# Side-chain substitutions at the interface of a nanobody and a putative phosphatase/kinase

The target was a putative phosphatase/kinase, modelled with this sequence: MTASTKFVPSRSTVGFWSQIGVPPRGRKLHEAIEAGFDYATYQKLANVTGIEKKELARITNIKSATLSRRAKDGKFSSEESDRLYRYAEVYNASLRLFEDDELKAFQWMHNPVKALGYVAPSDMLKTSAETEEVLSVIGRLEHGVFN

The starting binder was a 126-residue nanobody: QVQLQESGGGLVQPGSSLRLSCAASGFDFDDFYMHWVRQAPGKGPEWVSIISPYFGSTNYATSVKGRFSISRDNPSKTLYLQMNSLRPEDSAVYYCARGPLIRLGDDGIHVTIDYRGQGTQVTVSS

Co-folded model of the target and the binder:
Amino acid sequence: MTASTKFVPSRSTVGFWSQIGVPPRGRKLHEAIEAGFDYATYQKLANVTGIEKKELARITNIKSATLSRRAKDGKFSSEESDRLYRYAEVYNASLRLFEDDELKAFQWMHNPVKALGYVAPSDMLKTSAETEEVLSVIGRLEHGVFN
Amino acid sequence: QVQLQESGGGLVQPGSSLRLSCAASGFDFDDFYMHWVRQAPGKGPEWVSIISPYFGSTNYATSVKGRFSISRDNPSKTLYLQMNSLRPEDSAVYYCARGPLIRLGDDGIHVTIDYRGQGTQVTVSS
Repeated sequence: MTASTKFVPSRSTVGFWSQIGVPPRGRKLHEAIEAGFDYATYQKLANVTGIEKKELARITNIKSATLSRRAKDGKFSSEESDRLYRYAEVYNASLRLFEDDELKAFQWMHNPVKALGYVAPSDMLKTSAETEEVLSVIGRLEHGVFN
Repeated sequence: QVQLQESGGGLVQPGSSLRLSCAASGFDFDDFYMHWVRQAPGKGPEWVSIISPYFGSTNYATSVKGRFSISRDNPSKTLYLQMNSLRPEDSAVYYCARGPLIRLGDDGIHVTIDYRGQGTQVTVSS
């Protein structure tokens, strides 16, 4: 979906997923998560979204000692990669909510949101059920509908 | 390894324009939020502007909004600051910088600067 809508700002033609080195959908994505993301992918995700590397580890439940080991051996586990993907997925969805304003998307992701019971979206990424709830809220906000 | 090289400063009269450039090397420039920071003699550093890496979202210090414009050219790994309607209080050393976001507020952005260049002097006087 996002791959077919190519953004051509004056600075870049590469999509978000390509920039962080993650396949956007399908079997290749599943294989990448199962194989484990590179530490370079972690760095790119942090840099591109503007979050400090230490904070990204906190919100994806990667202990600091574990993060140090991954920096040395170059790969995350399948479970860690899945949690990193969830952050990237919700962040990318929040960009649509804010019409590609990365600064507003960052603010929304990391501050309490009334529609989520005053919890930051970044604190709701430990399970797929929480991630789906955040994505559902984004969808409702985009269309101006609440239930 | 990370290098940021500013250029384009100079001595100009009030009301003039200048365009600063910053050449980046030693890191994946396309992935980073980039900033301009300035420091006048005897004063602390002042954040000026930010540009995001992917969509080019921008923000500015209140003191420069409407006069300054930040831009980037990812293929050439170059950051720019177009400064229009320059005032004597804009006189400072201007630094190209990189770093993550700390806090976004209605009136400004707080950032951690992990690398900055050597700076380029801008002097506005009649």

Residues are numbered sequentially along each chain, not by an antibody scheme. The site combined helices and loops from three stretches of the target: one around Phe16 and Gln19, one from Lys44 to Glu52, and one around Glu102 and Leu103. All three of the nanobody's binding loops, CDR1 to CDR3, reached it.

All structures and binding outcomes described here came from computation, and none was measured. Each step made one substitution in the best design so far, called the reference.

## 1. Threonine in place of Gly105

Gly105, in CDR3, had no steady contact with the target. The substitution was predicted to leave binding about level with the reference, and was not kept. Threonine likewise found no lasting partner.

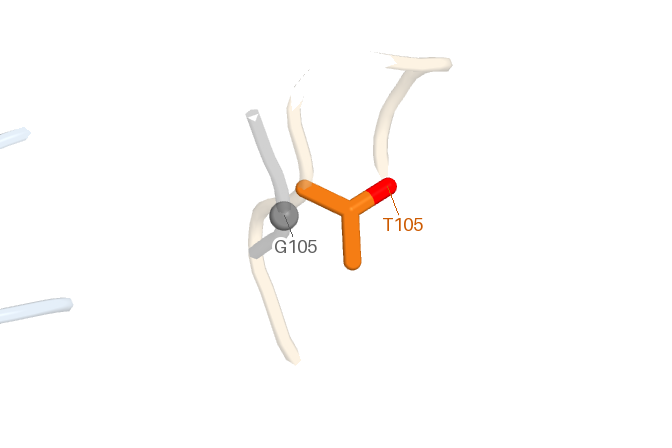
Threonine (orange) in place of Gly105 (gray), with no target residue (blue in other close-ups) near enough to be drawn. In every panel, a dashed line is a polar contact in that particular model; a bond that most other predictions lack is treated as absent in the text.

## 2. Aspartate in place of Gly56

Gly56, in CDR2, only grazed the target's Glu102. With aspartate included, the binder was expected to fall far short of the reference. No reliable binding arrangement emerged. The loop may have needed glycine's flexibility, or the acidic target surface may have repelled the added charge.

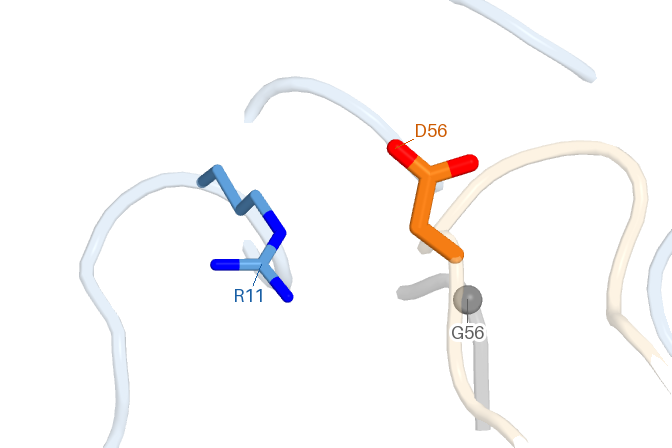
Aspartate in place of Gly56, with the target's Arg11.

## 3. Leucine in place of Ser52

Ser52, in CDR2, lay against the target's Glu102 and hydrogen-bonded to it. The leucine mutant was predicted to bind far less avidly than the reference. It could not be placed with confidence, plausibly because leucine removed a hydroxyl partner for the carboxylate and crowded it with hydrocarbon.

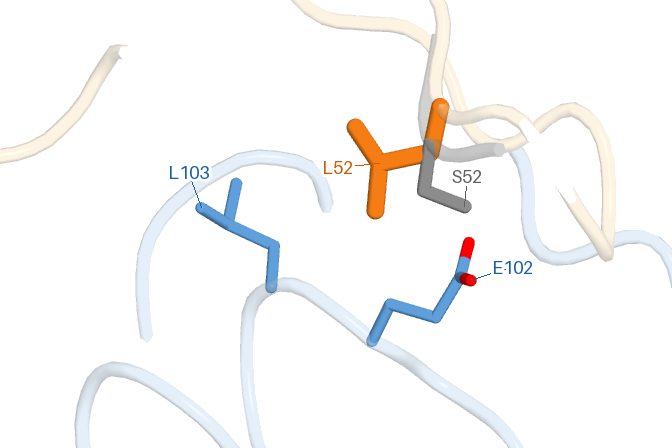
Leucine in place of Ser52, with the target's Glu102 and Leu103.

## 4. Aspartate in place of Pro53

Pro53, in CDR2, rested on the target's Val48. Aspartate was flagged as giving much looser predicted binding than the reference. The complex was poorly defined. A charge probably suited the nonpolar valine badly, and proline's ring may also have held the loop in shape.

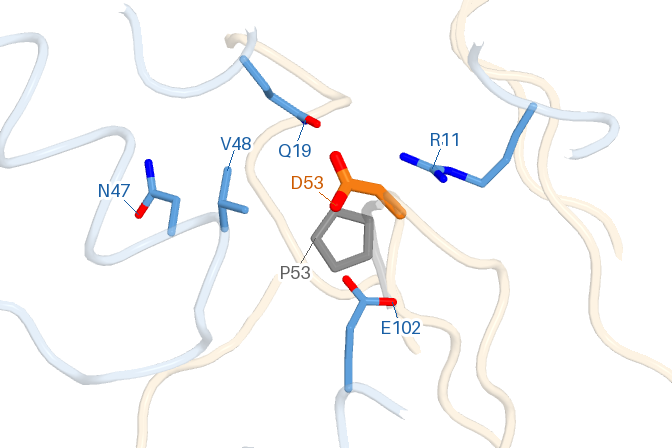
Aspartate in place of Pro53, overlaid on the reference pose, with target residues including Val48 and Glu102.

## 5. Asparagine in place of Tyr33

Tyr33, in CDR1, lay across the target's Thr49, Gly50 and Leu103. Carrying asparagine, the binder was expected to underperform the reference by a wide margin. No dependable pose was found. A short polar side chain presumably could not bridge two stretches of the target as the ring had.

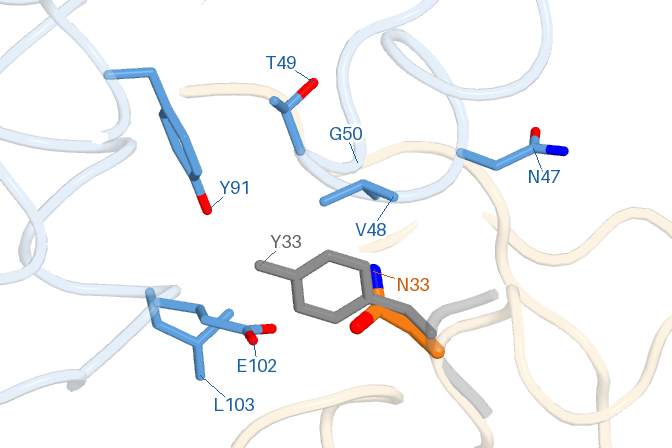
Asparagine in place of Tyr33, with target residues including Thr49, Gly50 and Leu103.

## 6. Leucine in place of Tyr33

The same tyrosine, spanning the target's Thr49, Gly50 and Leu103, was next replaced by leucine. This mutant was computed to bind less avidly than the reference. Leucine reached only Gly50, and the binder's Asp28 lost its salt bridge to the target's Lys44. Nonpolar bulk thus seemed to serve better than asparagine, without matching the ring's reach.

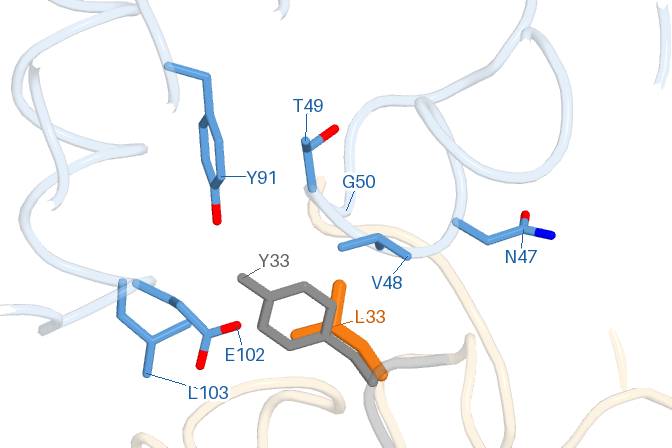
Leucine in place of Tyr33, with target residues including Thr49, Gly50 and Leu103.

## 7. Isoleucine in place of Thr112

Thr112, in CDR3, hydrogen-bonded to the target's Glu52. Predicted binding with isoleucine was practically indistinguishable from the reference, which stayed unchanged. Isoleucine touched Glu52 without that bond, suggesting it had contributed little. Elsewhere, the binder's Ser57 gained a hydrogen bond to the target's Glu102, while its Leu101 stopped packing against the target's Gly50.

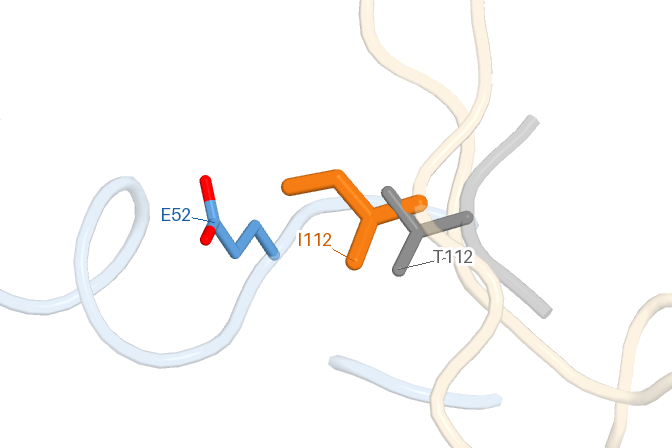
Isoleucine in place of Thr112, with the target's Glu52.

## 8. Tryptophan in place of Asp31

Asp31, in CDR1, engaged three target residues: Gln19 by a hydrogen bond, Lys44 by a salt bridge, and Val48 by packing and a backbone hydrogen bond. With tryptophan present, the binder was expected to underperform the reference. The ring leaned on Gln19 and Lys44 but kept none of those polar links, and the binder's Asp28, Asp30 and Pro53 also lost contacts. Added bulk apparently could not replace this network, although Ser57 again gained its bond to the target's Glu102.

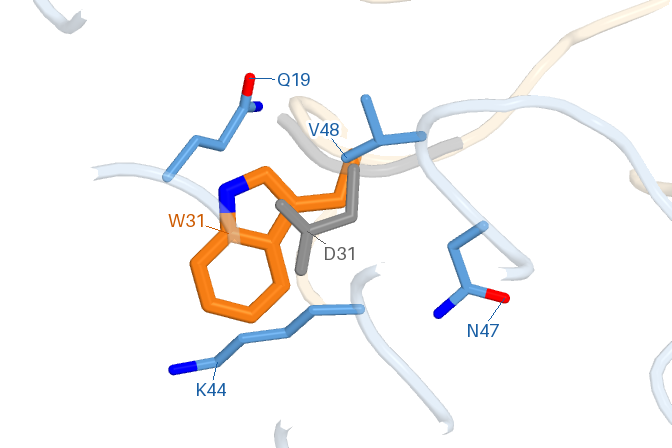
Tryptophan in place of Asp31, with the target's Gln19, Lys44, Asn47 and Val48.

## 9. Asparagine in place of Phe55

Phe55, in CDR2, nestled against the target's Leu95, Asp100 and Glu102, and its backbone hydrogen-bonded to Glu102. The asparagine mutant was predicted to bind much more weakly than the reference. Its position on the target was uncertain. The small amide probably could not cover the surface that the ring had buried.

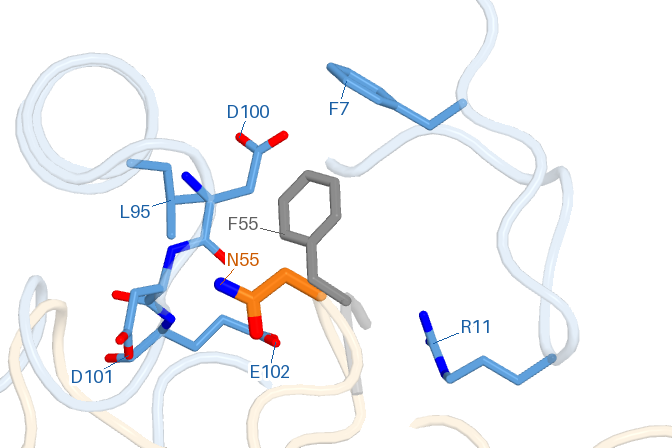
Asparagine in place of Phe55, overlaid on the reference pose, with target residues including Leu95, Asp100 and Glu102.

## 10. Arginine in place of Thr112

Thr112, hydrogen-bonded to the target's Glu52, was now replaced by arginine. The variant was predicted to bind more tightly and became the reference. Arginine lay against Glu52 and formed a salt bridge with it. The binder's Ser57 and Leu101 changed contacts just as they had with isoleucine, which left charge pairing as the likeliest source of the gain.

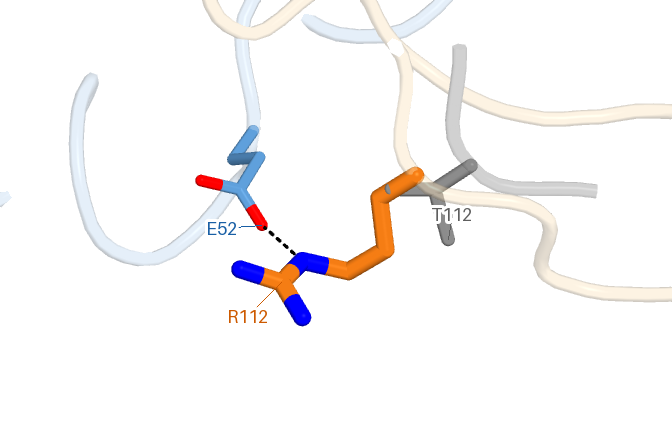
Arginine in place of Thr112, with the target's Glu52.

## 11. Tyrosine in place of Leu101

Leu101, in CDR3, touched the target's Leu103 and Phe106 and shared a backbone hydrogen bond with its Gly50. With tyrosine included, binding was expected to track the reference closely, and the substitution was not kept. Tyrosine lay against the target's Glu52 instead, while the binder's Ile102 took over the Gly50 and Phe106 contacts. The binder's Ser57 gained some packing, and its Pro100, Leu104 and Arg112 lost some. CDR3 seemed to have rearranged into a roughly equivalent fit.

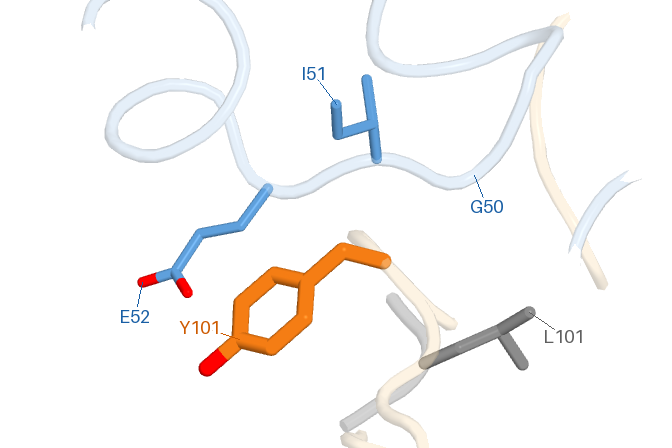
Tyrosine in place of Leu101, with the earlier binder overlaid on the new pose beside the target's Gly50, Ile51 and Glu52.

## 12. Asparagine in place of Phe55, with Arg112

In this reference, Phe55 contacted the target's Asp100 and Glu102 and retained its backbone bond to the latter. The asparagine mutant was again computed to bind far less avidly. Once more no trustworthy pose emerged, suggesting that the CDR3 salt bridge could not compensate for the missing ring.

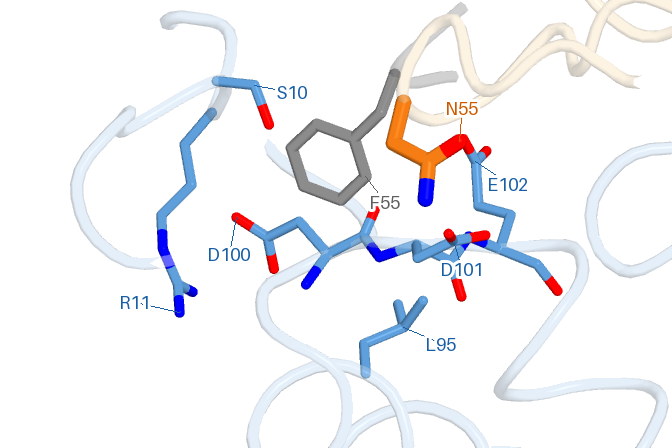
Asparagine in place of Phe55, overlaid on the reference pose, with target residues including Arg11, Asp100 and Glu102.

## 13. Glutamate in place of Ser52

The binder's Ser52 still touched and hydrogen-bonded to the target's Glu102. Glutamate was predicted to make binding far looser than in the reference. Its contacts could not be assigned reliably, but repulsion between carboxylates was a likely cause. Together with the leucine result, this pointed to a need for a small hydrogen-bond donor.

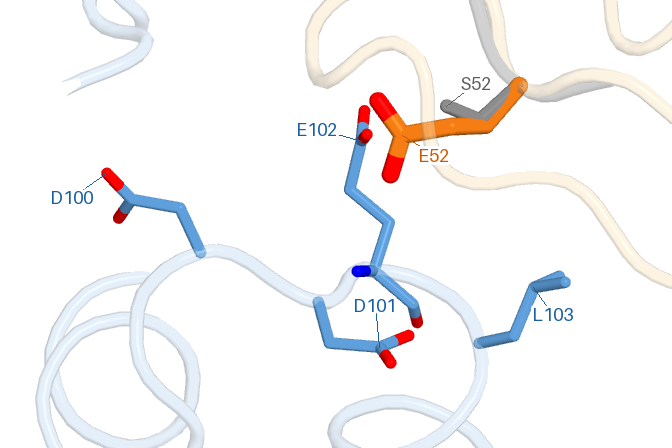
Glutamate in place of Ser52, overlaid on the reference pose, with the target's Asp100, Asp101, Glu102 and Leu103.

## 14. Threonine in place of Gly105, with Arg112

Gly105 now brushed the target's Gln107. With threonine included, the design was expected to outbind the reference, and it was carried forward. Threonine only skimmed the target's Gln107 and Asn111, but the binder's Asp106 gained a hydrogen bond to Gln107, and its Leu101 again packed against the target's Gly50. The binder's Ser57 lost bonds to the target's Asp100 and Glu102. Threonine may have steadied CDR3, although the contacts did not explain why it helped only once Arg112 was present.

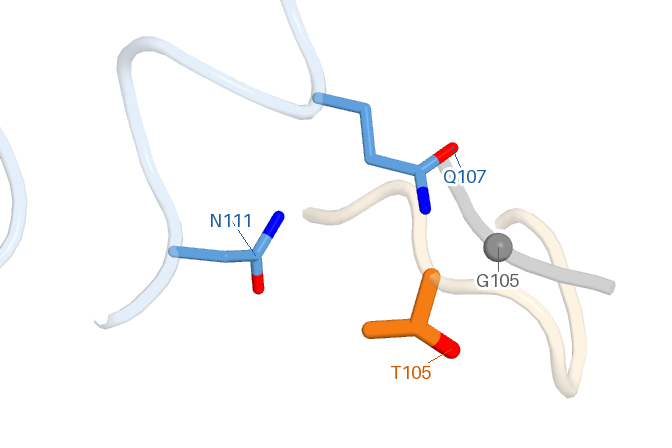
Threonine in place of Gly105, with the target's Gln107 and Asn111.

## 15. Leucine in place of Tyr54

Tyr54, in CDR2, hydrogen-bonded to the target's backbone at Gly15 and Phe16 and touched Gly15 and Gln19, while its own backbone bonded to the target's Glu102. The leucine mutant was predicted to bind more avidly and became the reference. Leucine kept the Glu102 bond and settled among the target's Phe16, Gln19, Val48 and Glu102. Better nonpolar packing probably outweighed the loss of tyrosine's hydrogen bonds and of the binder's Leu101 packing against the target's Gly50.

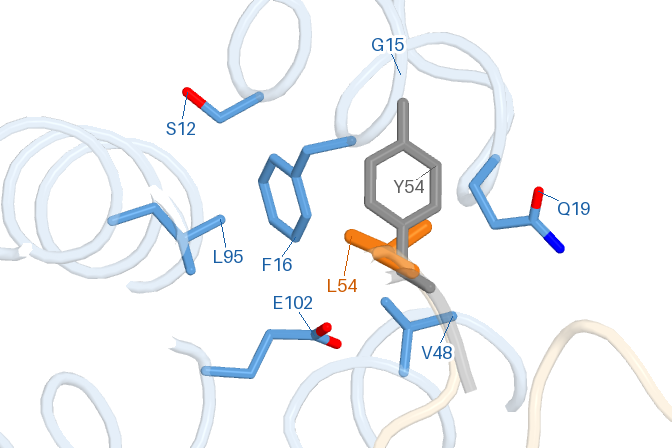
Leucine in place of Tyr54, with target residues including Phe16, Gln19, Val48 and Glu102.

## The final design and what the target favored

The best design combined Leu54, Thr105 and Arg112. Its interface was modelled with confidence, and it was predicted to bind far better than the starting nanobody.

Its sequence was: QVQLQESGGGLVQPGSSLRLSCAASGFDFDDFYMHWVRQAPGKGPEWVSIISPLFGSTNYATSVKGRFSISRDNPSKTLYLQMNSLRPEDSAVYYCARGPLIRLTDDGIHVRIDYRGQGTQVTVSS

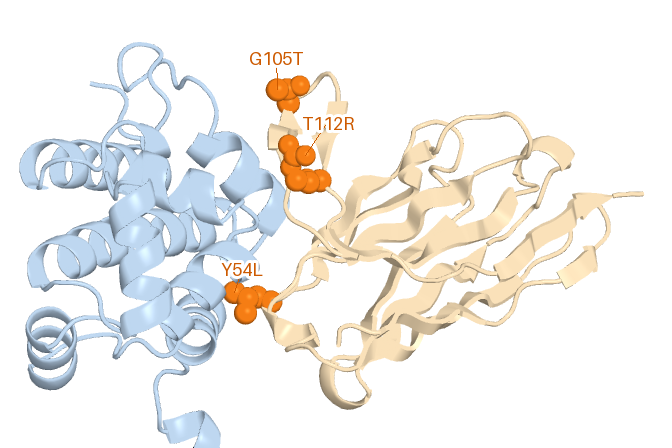
The final complex, with the target pale blue, the binder pale orange and the substituted side chains as orange spheres.

The predictions favored a CDR2 fitted closely around the target's Glu102, with a small hydrogen-bond donor at binder position 52, proline at 53, leucine rather than tyrosine at 54, an aromatic ring at 55 and glycine at 56. In CDR1 they favored tyrosine at 33 and aspartate at 31, facing the target's Lys44. CDR3 was more tolerant, but did best with a positive charge at 112, opposite the target's Glu52, and in that setting threonine at 105. The predictions argued against acidic side chains at binder positions 52, 53 and 56, added bulk at 31 and 52, and smaller replacements for the rings at 33 and 55.